# Mutating a nanobody against a Sphingobacterium XRE family regulator

The target is an XRE family transcriptional regulator from Sphingobacterium.

Target sequence: MNEKHDKKTDINLKKLEDALKNIKARFQSNEIKHMKEIATPSFYVNGLYKAMSMGYNTFITRFEHPEELTLKDILKLADISNTDADLIFKIAIENAKKEHEKYDISHLTEK

Starting nanobody: DVQLQASGGGSVQAGGSLRLSCVASQNLPSDTHLGWYRQVPGSQRERVALIVDGIALYAGSVEGRFTISRDNAKNSIYLQMNNLKPEDSAVYYCRASYDGVYWGQGTQVTVSS

This is the structural model for those sequences.
């Protein structure tokens, strides 16, 4: 039984595959420093958020604020990009830690 | 646990076609990552095709020749392989990523020149 690929017809699959290969290569070479770099025009955002099974706004928000990414979101990115999930988790955790440090109120309690 | 049962491998001449099937023991959500991977001796298992939420992704070496599809009513995914080449010879595995990663047993595909 053949299924219609309605989401496929809305996506340039070649551009999506090229973007995912680039994402893999950049994580492997440690060139990605923040998850927000994935949600930029440098990568095929329109195809990518659909491949992540997310809405556009959710995709942008979670990648700009990686502390909001679920573990499942990261595993999905690892799967579609064929990337070692540990490489992606490393960056997302580093981003989340730095964002958490900005909300450190120890300076308020020391006064 | 999800069990996956793959079938459809065999021997064909170059230019021929095969259709691989993989049946899951239960229905899976539409955002489950379902795919076909292949492995030749001496190499790591490589992704051939992935389908998730209606979006199909392919390795560049098979694009235009292979088609992955999903039949939710039959809990099955398929890999239609057309215009087969000797370099497509490998053991093919289906994979589901749901609440864990599950692999089917391999099915051998051999393409003679």
């Amino acid at each position: 039984m053949n299924e219609k690929h309605d989401k496929k017809t809305d996506i340039n699959l070649k551009k999506l595959e090229d973007a995912l290969k680039n994402i893999k290569a950049r994580f492997q070479s440690n060139e990605i420093k923040h998850m927000k770099e994935i949600a930029t025009p440098s990568f095929y955002v329109n195809g990518l958020y659909k491949a992540m099974s997310m809405g556009y706004n959710t995709f942008i928000t979670r990648f700009e604020h990686p502390e909001e990414l679920t573990l499942k979101d990261i595993l999905k990115l690892a799967d579609i990009s064929n990337t070692d999930a540990d490489l992606i988790f490393k960056i997302a955790i580093e981003n989340a830690k730095k964002e958490h440090e900005k909300y450190d109120i120890s300076h308020l309690t020391e006064k | 646990d999800v069990q996956l049962q793959a079938s459809g491998g065999g021997s064909v001449q170059a230019g021929g076609s095969l259709r691989l099937s993989c049946v899951a023991s239960q229905n899976l959500p539409s955002d489950t990552h379902l795919g076909w991977y292949r492995q030749v001796p001496g190499s790591q298992r490589e992704r051939v095709a992935l389908i998730v939420d209606g979006i199909a992704l392919y390795a560049g070496s098979v694009e235009g020749r292979f088609t992955i599809s999903r039949d939710n009513a039959k809990n099955s995914i398929y890999l239609q392989m057309n215009n087969l080449k000797p370099e497509d010879s490998a053991v093919y595995y289906c994979r589901a990523s749901y609440d864990g990663v599950y692999w089917g047993q391999g099915t051998q595909v051999t393409v003679s020149s």

Every structure and binding effect described here is computed rather than measured.

## 1. D53Q+L57F+Y58W

D53Q+L57F+Y58W in the binder's CDR2 is predicted to weaken binding sharply, so the starting design remains the current lead. There, D53 hydrogen-bonds to target S53, Y58 grazes target E17, and L57 nestles against target L16, E17, L20 and I80. The variant has no reliable pose. A phenyl ring may fit that largely aliphatic patch poorly, but the mutations cannot be judged separately.

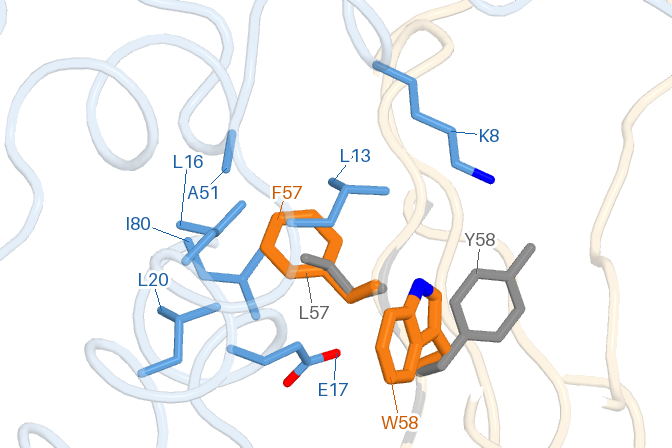
L57F and Y58W overlaid on the earlier pose, with old side chains gray, new ones orange and target residues, including L16, E17, L20 and I80, blue. Here and below, any dashes link polar atoms that lie close in one sampled model; the text follows the consensus of the predictions, so the two can differ.

## 2. I55E

In silico, the I55E variant's affinity declines relative to the current lead. Binder I55, in CDR2, rests on target I11 and A51, and with glutamate the nanobody cannot be placed with confidence. The likely cost is pressing a carboxylate against nonpolar side chains that cannot replace its water, and I55 stays.

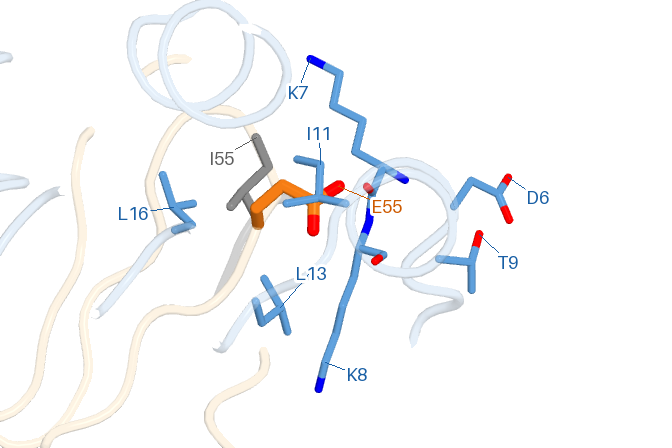
I55E overlaid on the earlier pose, near target K8, I11, L13 and L16.

## 3. L57Y

The way I see it, L57Y is a large predicted loss for binding. Leucine's contacts with target L16, E17, L20 and I80 give way to an uncertain pose. This time the CDR2 position is tested alone, and I infer that the patch has trouble accommodating a long, rigid ring with a polar tip. The leucine is retained.

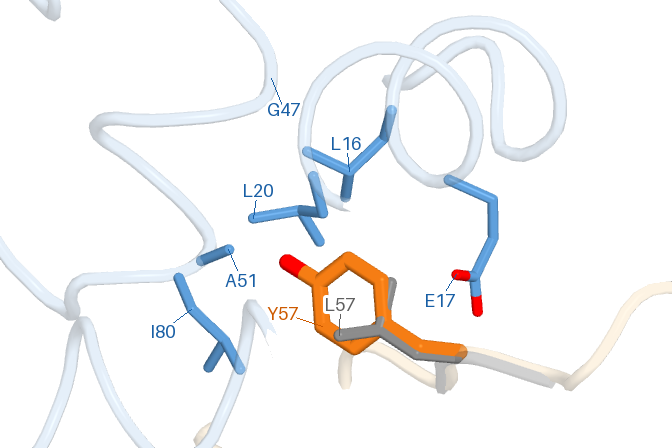
L57Y superimposed on the earlier pose, among target L16, E17, L20 and I80.

## 4. I51G

I51G in the binder weakens modelled binding and is dropped. This CDR2 isoleucine makes no consistent contact with the target, and the variant has no dependable pose, so contacts do not explain the result. Perhaps the side chain supports the loop from within, and glycine lets it loosen.

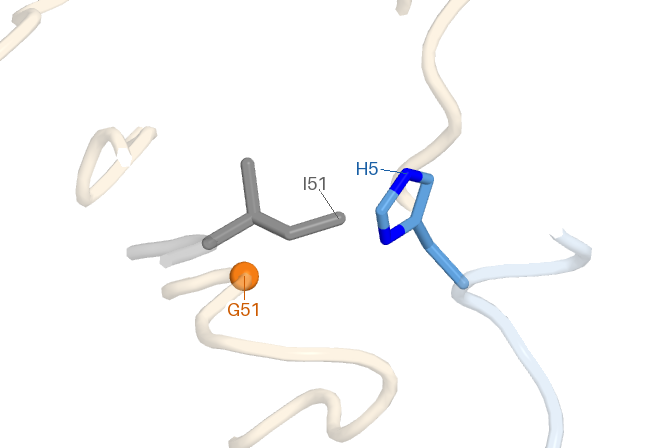
I51G, shown with target H5.

## 5. G54L+Y58G+Y98A

In silico, G54L+Y58G+Y98A improves affinity and becomes the current lead. In CDR2, L54 leans on target K8, which glycine only skimmed, and G58 makes a backbone hydrogen bond to target E17 in place of tyrosine's glancing contact. In CDR3, A98 just reaches target K72, whereas Y98 had no steady partner. Binder D53 meanwhile loses its hydrogen bond to target S53.

Glycine may let the main chain approach the E17 carboxylate, though no single mutation can take the credit.

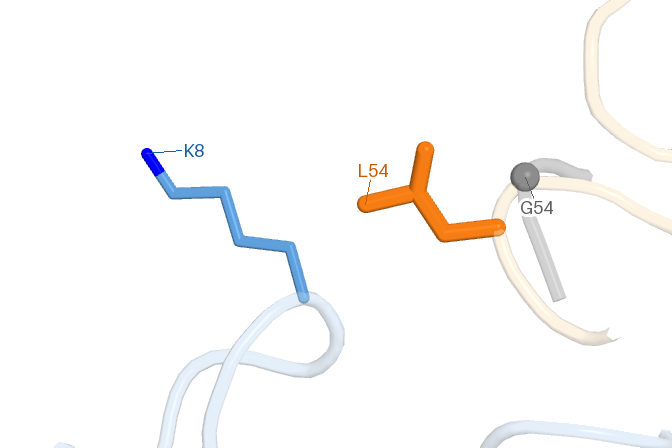
G54L beside target K8.

## 6. H33E

To my eye, H33E is a heavy loss for predicted binding. Binder H33, in CDR1, lies against target K76 and D79 and hydrogen-bonds to the latter, while the glutamate variant finds no convincing pose. Replacing a potential donor with a negative charge beside D79 probably turns attraction into repulsion, despite the nearby lysine. Histidine stays.

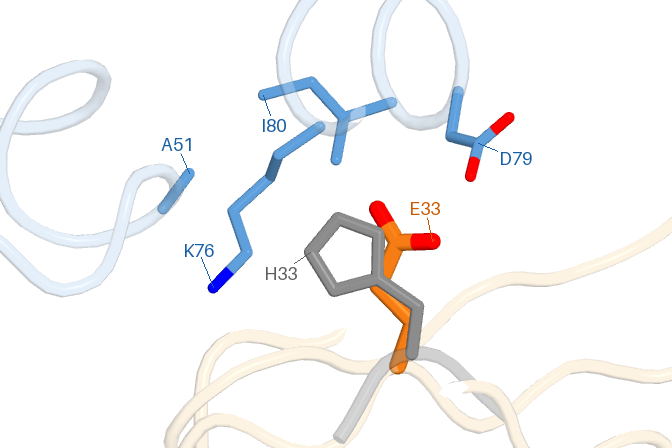
H33E with target A51, K76, D79 and I80.

## 7. L50N+I55Y+A98R

L50N+I55Y+A98R in the binder is expected to weaken binding greatly and is discarded. In the current lead, CDR2 residue L50 sits on target I80, I55 covers target I11, K50 and A51, and A98 brushes target K72. Without a trustworthy new pose, I can only name suspects: asparagine makes a nonpolar contact polar, tyrosine adds bulk, and arginine brings positive charge toward a lysine.

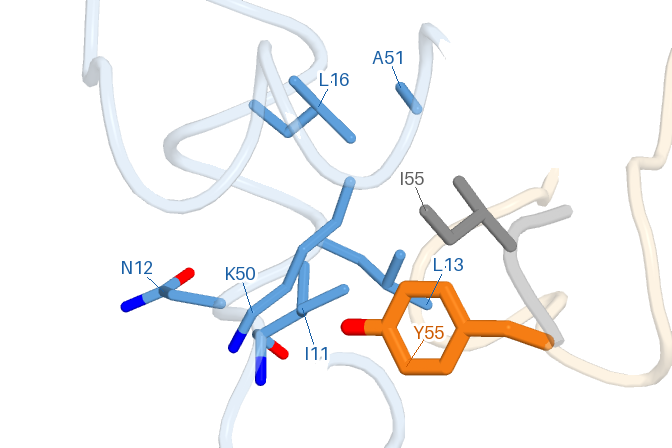
I55Y laid onto the earlier pose, near target I11, L16, K50 and A51.

## 8. L57Y+D99E

In silico, the L57Y+D99E variant's affinity falls far below that of the current lead, which stands. Binder L57 contacts target L16, L20 and I80, whereas D99 in CDR3 only grazes target K72. The variant's placement is unresolved. Since L57Y was damaging alone, it is the likelier cause, and the effect of D99E remains unknown.

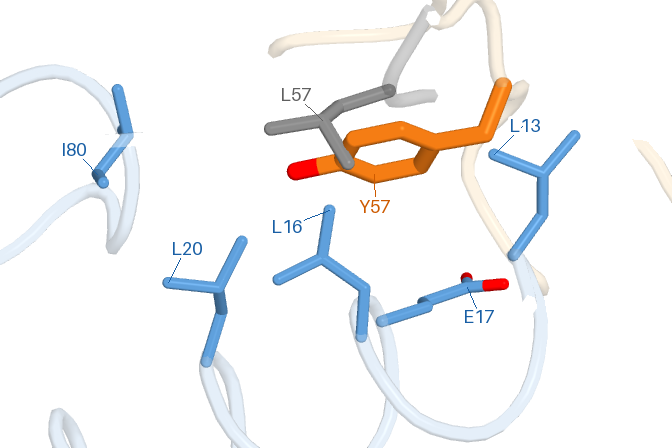
L57Y among target L13, L16, E17, L20 and I80.

## 9. H33L+I55A+A98G

I read H33L+I55A+A98G as a major predicted loss, and none of it is kept. No clear pose emerges. Leucine cannot reproduce the hydrogen bond from binder H33 to target D79, and alanine offers much less surface than I55 to target I11, K50 and A51. Either could matter more than removing the A98 methyl, which hardly meets target K72.

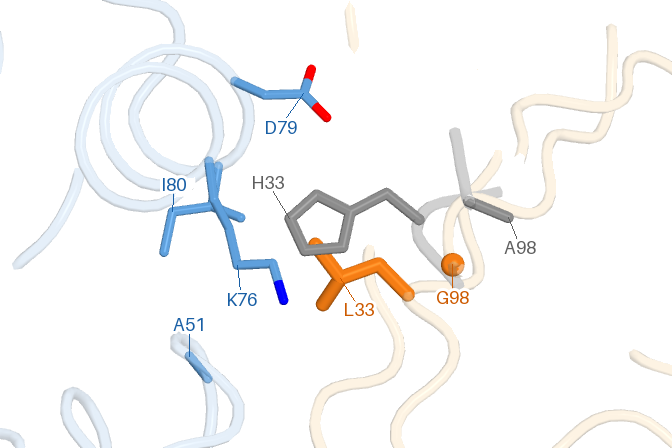
H33L and A98G, shown with target K76, D79 and I80.

## 10. D53N+L54G

D53N+L54G in the binder strengthens predicted binding, making this variant the current lead. D53 had no stable contact, but N53 hydrogen-bonds to both target S53 and the backbone of target K50. Position 54 returns to glycine and gives up its packing against target K8, so that contact appears dispensable.

An amide can donate hydrogen bonds where a carboxylate only accepts them, which plausibly helps here. The restored glycine may also ease the turn of the loop.

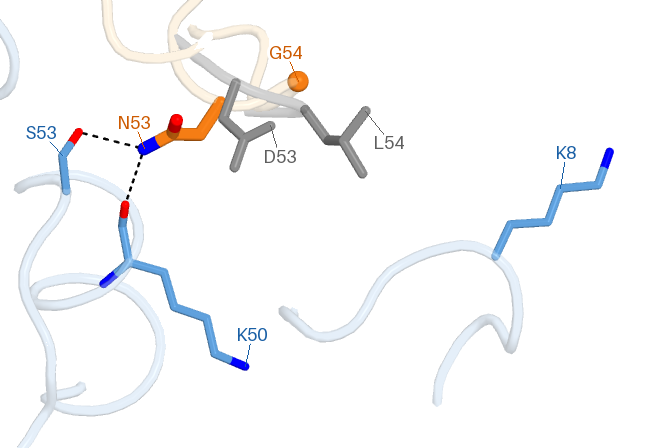
D53N and L54G near target K8, K50 and S53.

## 11. L50D

In silico, L50D lowers affinity relative to the current lead and is set aside. Leucine lies against target D79 and I80, but aspartate scarcely reaches I80. Binder H33 loses its packing with target K76 and its hydrogen bond to D79, and binder I55 leaves target K50.

New contacts do not compensate: binder D31 forms a salt bridge with target K76, while binder H33 and V52 meet target I80 and A51, respectively. I suspect that an acid so near D79 unsettles the region.

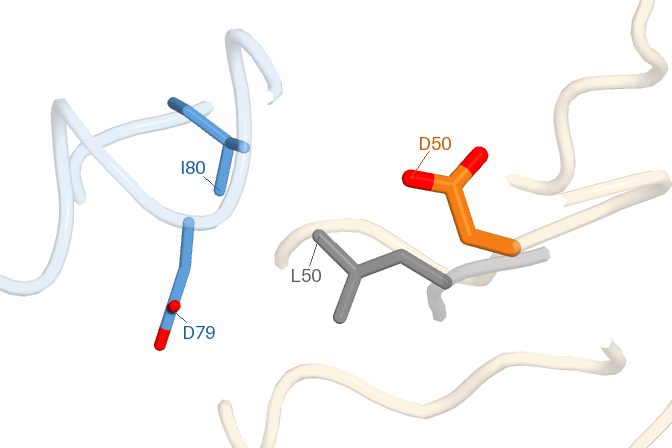
L50D beside target D79 and I80.

## 12. L50V+L57P

As I see it, L50V+L57P is a severe loss for computed binding, so both leucines stay. They normally flank target I80, with L50 also touching target D79 and L57 reaching target L16 and L20. The variant cannot be positioned reliably. Valine has a shorter reach and proline may distort the backbone, but their shares of the loss are unknown.

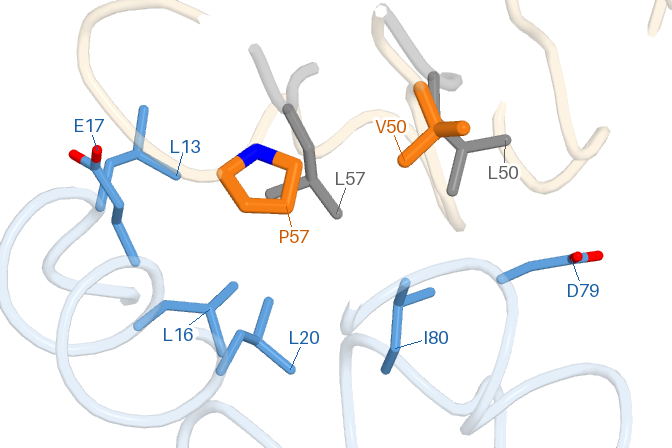
L50V and L57P with target L16, L20, D79 and I80.

## 13. D31I+I55T+D99S

D31I+I55T+D99S in the binder is predicted to weaken binding substantially and goes no further. In the current lead, D31 in CDR1 only skims target S53, and D99 has no regular partner. I55 is well seated on target I11, K50 and A51, so the smaller, more polar threonine is my first suspect, although there is no credible pose to check.

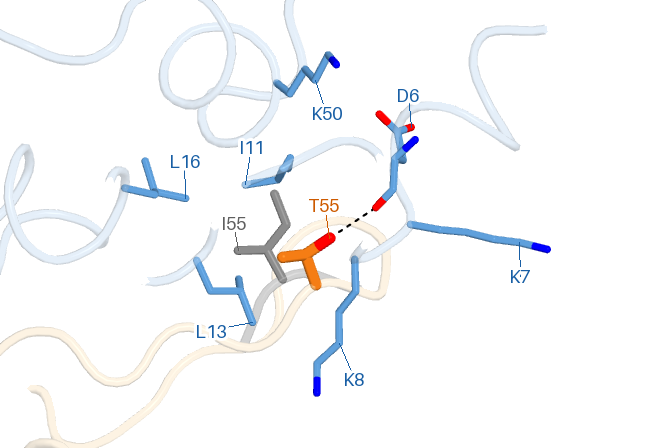
I55T near target I11, L13, L16 and K50.

## 14. N53S+A56V

In silico, the N53S+A56V variant's affinity declines, leaving the current lead in place. The binder's new serine still hydrogen-bonds to target S53, but asparagine's bond to the target K50 backbone is gone. Further along CDR2, A56 lightly touches target L13 and E17, and valine grazes only E17. Serine may be too short to bridge both partners, though valine could also contribute.

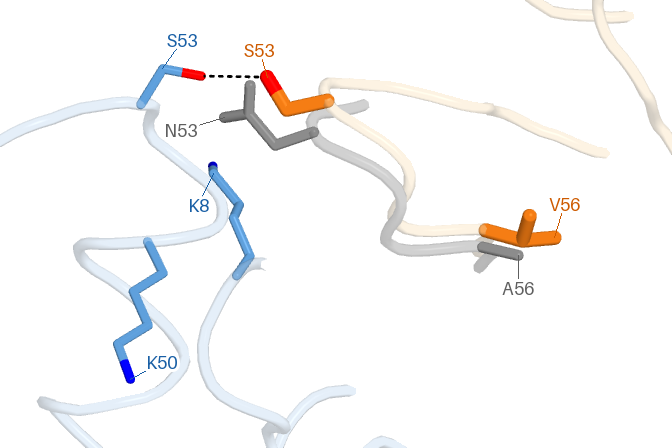
Binder N53S and A56V, with target K8, K50 and S53.

## 15. L50F+G58D

My reading of L50F+G58D is a large predicted loss, and neither mutation is kept. F50 lies on target L20 instead of D79 and I80, while D58 retains only a faint contact with target E17 where glycine made a backbone hydrogen bond.

The neighbors shift too. Binder L57 trades target L20 and I80 for L13, binder I55 trades target K50 for L16, and binder V52 picks up target I80. Ring bulk, repulsion between acids, or both may push CDR2 out of register.

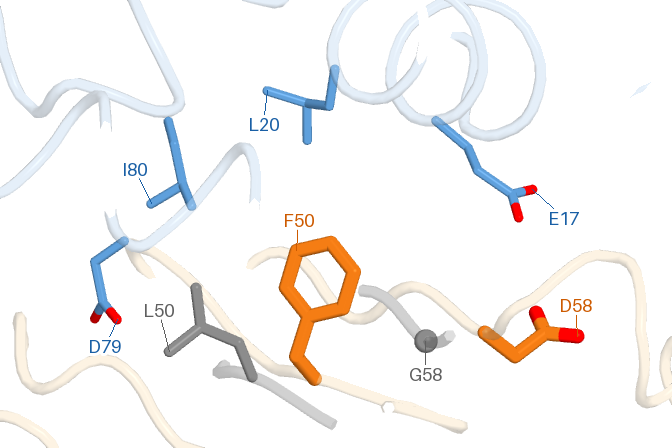
L50F and G58D with target E17, L20, D79 and I80.

## 16. S97W

S97W in the binder is predicted to strengthen binding greatly, and the variant becomes the current lead. By now this CDR3 serine makes only marginal contact with target D79. Tryptophan spreads across target K72, L75, K76 and D79, and binder A59 gains a backbone hydrogen bond to target E17 elsewhere.

As a lone mutation, S97W earns the credit. The indole probably suits this helix face because leucine and the aliphatic stems of the lysines offer a broad surface that serine cannot cover.

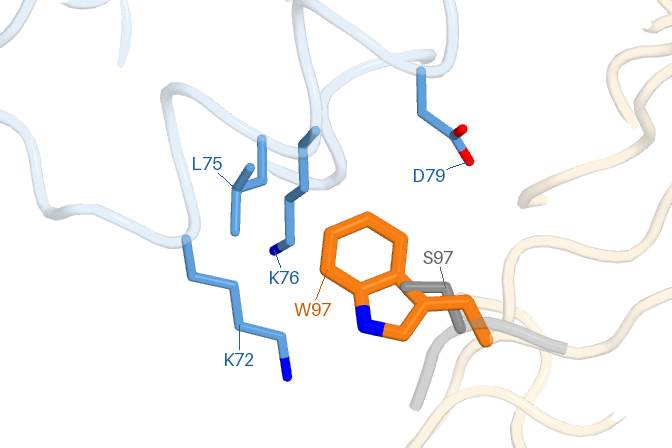
S97W with target K72, L75, K76 and D79.

## 17. A56L+G58I

In silico, A56L+G58I drops affinity far below the current lead and is rejected. L56 merely brushes target L13 and E17, as alanine did. I58 loses glycine's backbone hydrogen bond to target E17 and only grazes it. That glutamate also loses its bond to binder A59 and its packing with binder L57, and now lies near the like charge of binder E63. I infer that a branched side chain at 58 obstructs the backbone's approach, though it is not tested alone.

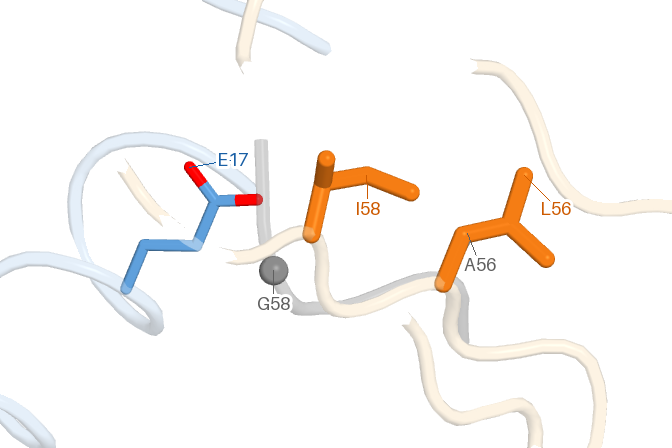
A56L and G58I around target E17.

## The final design and what the target wants

The best design is variant 16, which carries D53N+Y58G+S97W+Y98A and is predicted to bind far better than the start, with a confidently modelled interface.

Final nanobody: DVQLQASGGGSVQAGGSLRLSCVASQNLPSDTHLGWYRQVPGSQRERVALIVNGIALGAGSVEGRFTISRDNAKNSIYLQMNNLKPEDSAVYYCRAWADGVYWGQGTQVTVSS

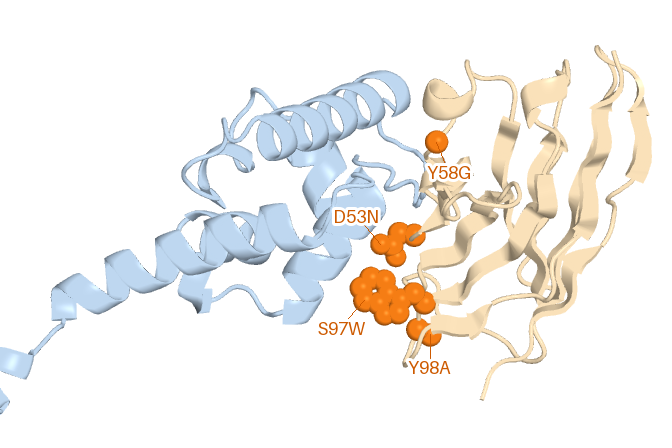
The whole final complex, with the target pale blue, the binder pale orange and side chains that differ from the start as orange spheres.

The predictions favor medium-sized aliphatic side chains in the binder's CDR2: L50 on target I80, I55 on target I11, K50 and A51, and L57 on target L16, E17, L20 and I80. A large aromatic pays off at binder position 97, along the target helix from K72 to D79.

They also favor well-placed hydrogen-bond donors. Target D79 takes a hydrogen bond from binder H33 and a salt bridge from binder R95, while framework R47 bonds to the target backbone at D79 and I80, although neither arginine is tested by mutation. An amide at binder position 53 bridges target K50 and S53, and glycine at 58 appears to let the binder's main chain at 58 and 59 reach target E17.

On the evidence of single mutations, the predictions argue against acids at binder positions 33, 50 and 55, tyrosine at 57 and glycine at 51. Combined mutations suggest, less firmly, that one should also avoid resizing 50 or 55, shortening 53, or placing proline at 57 or aspartate or isoleucine at 58.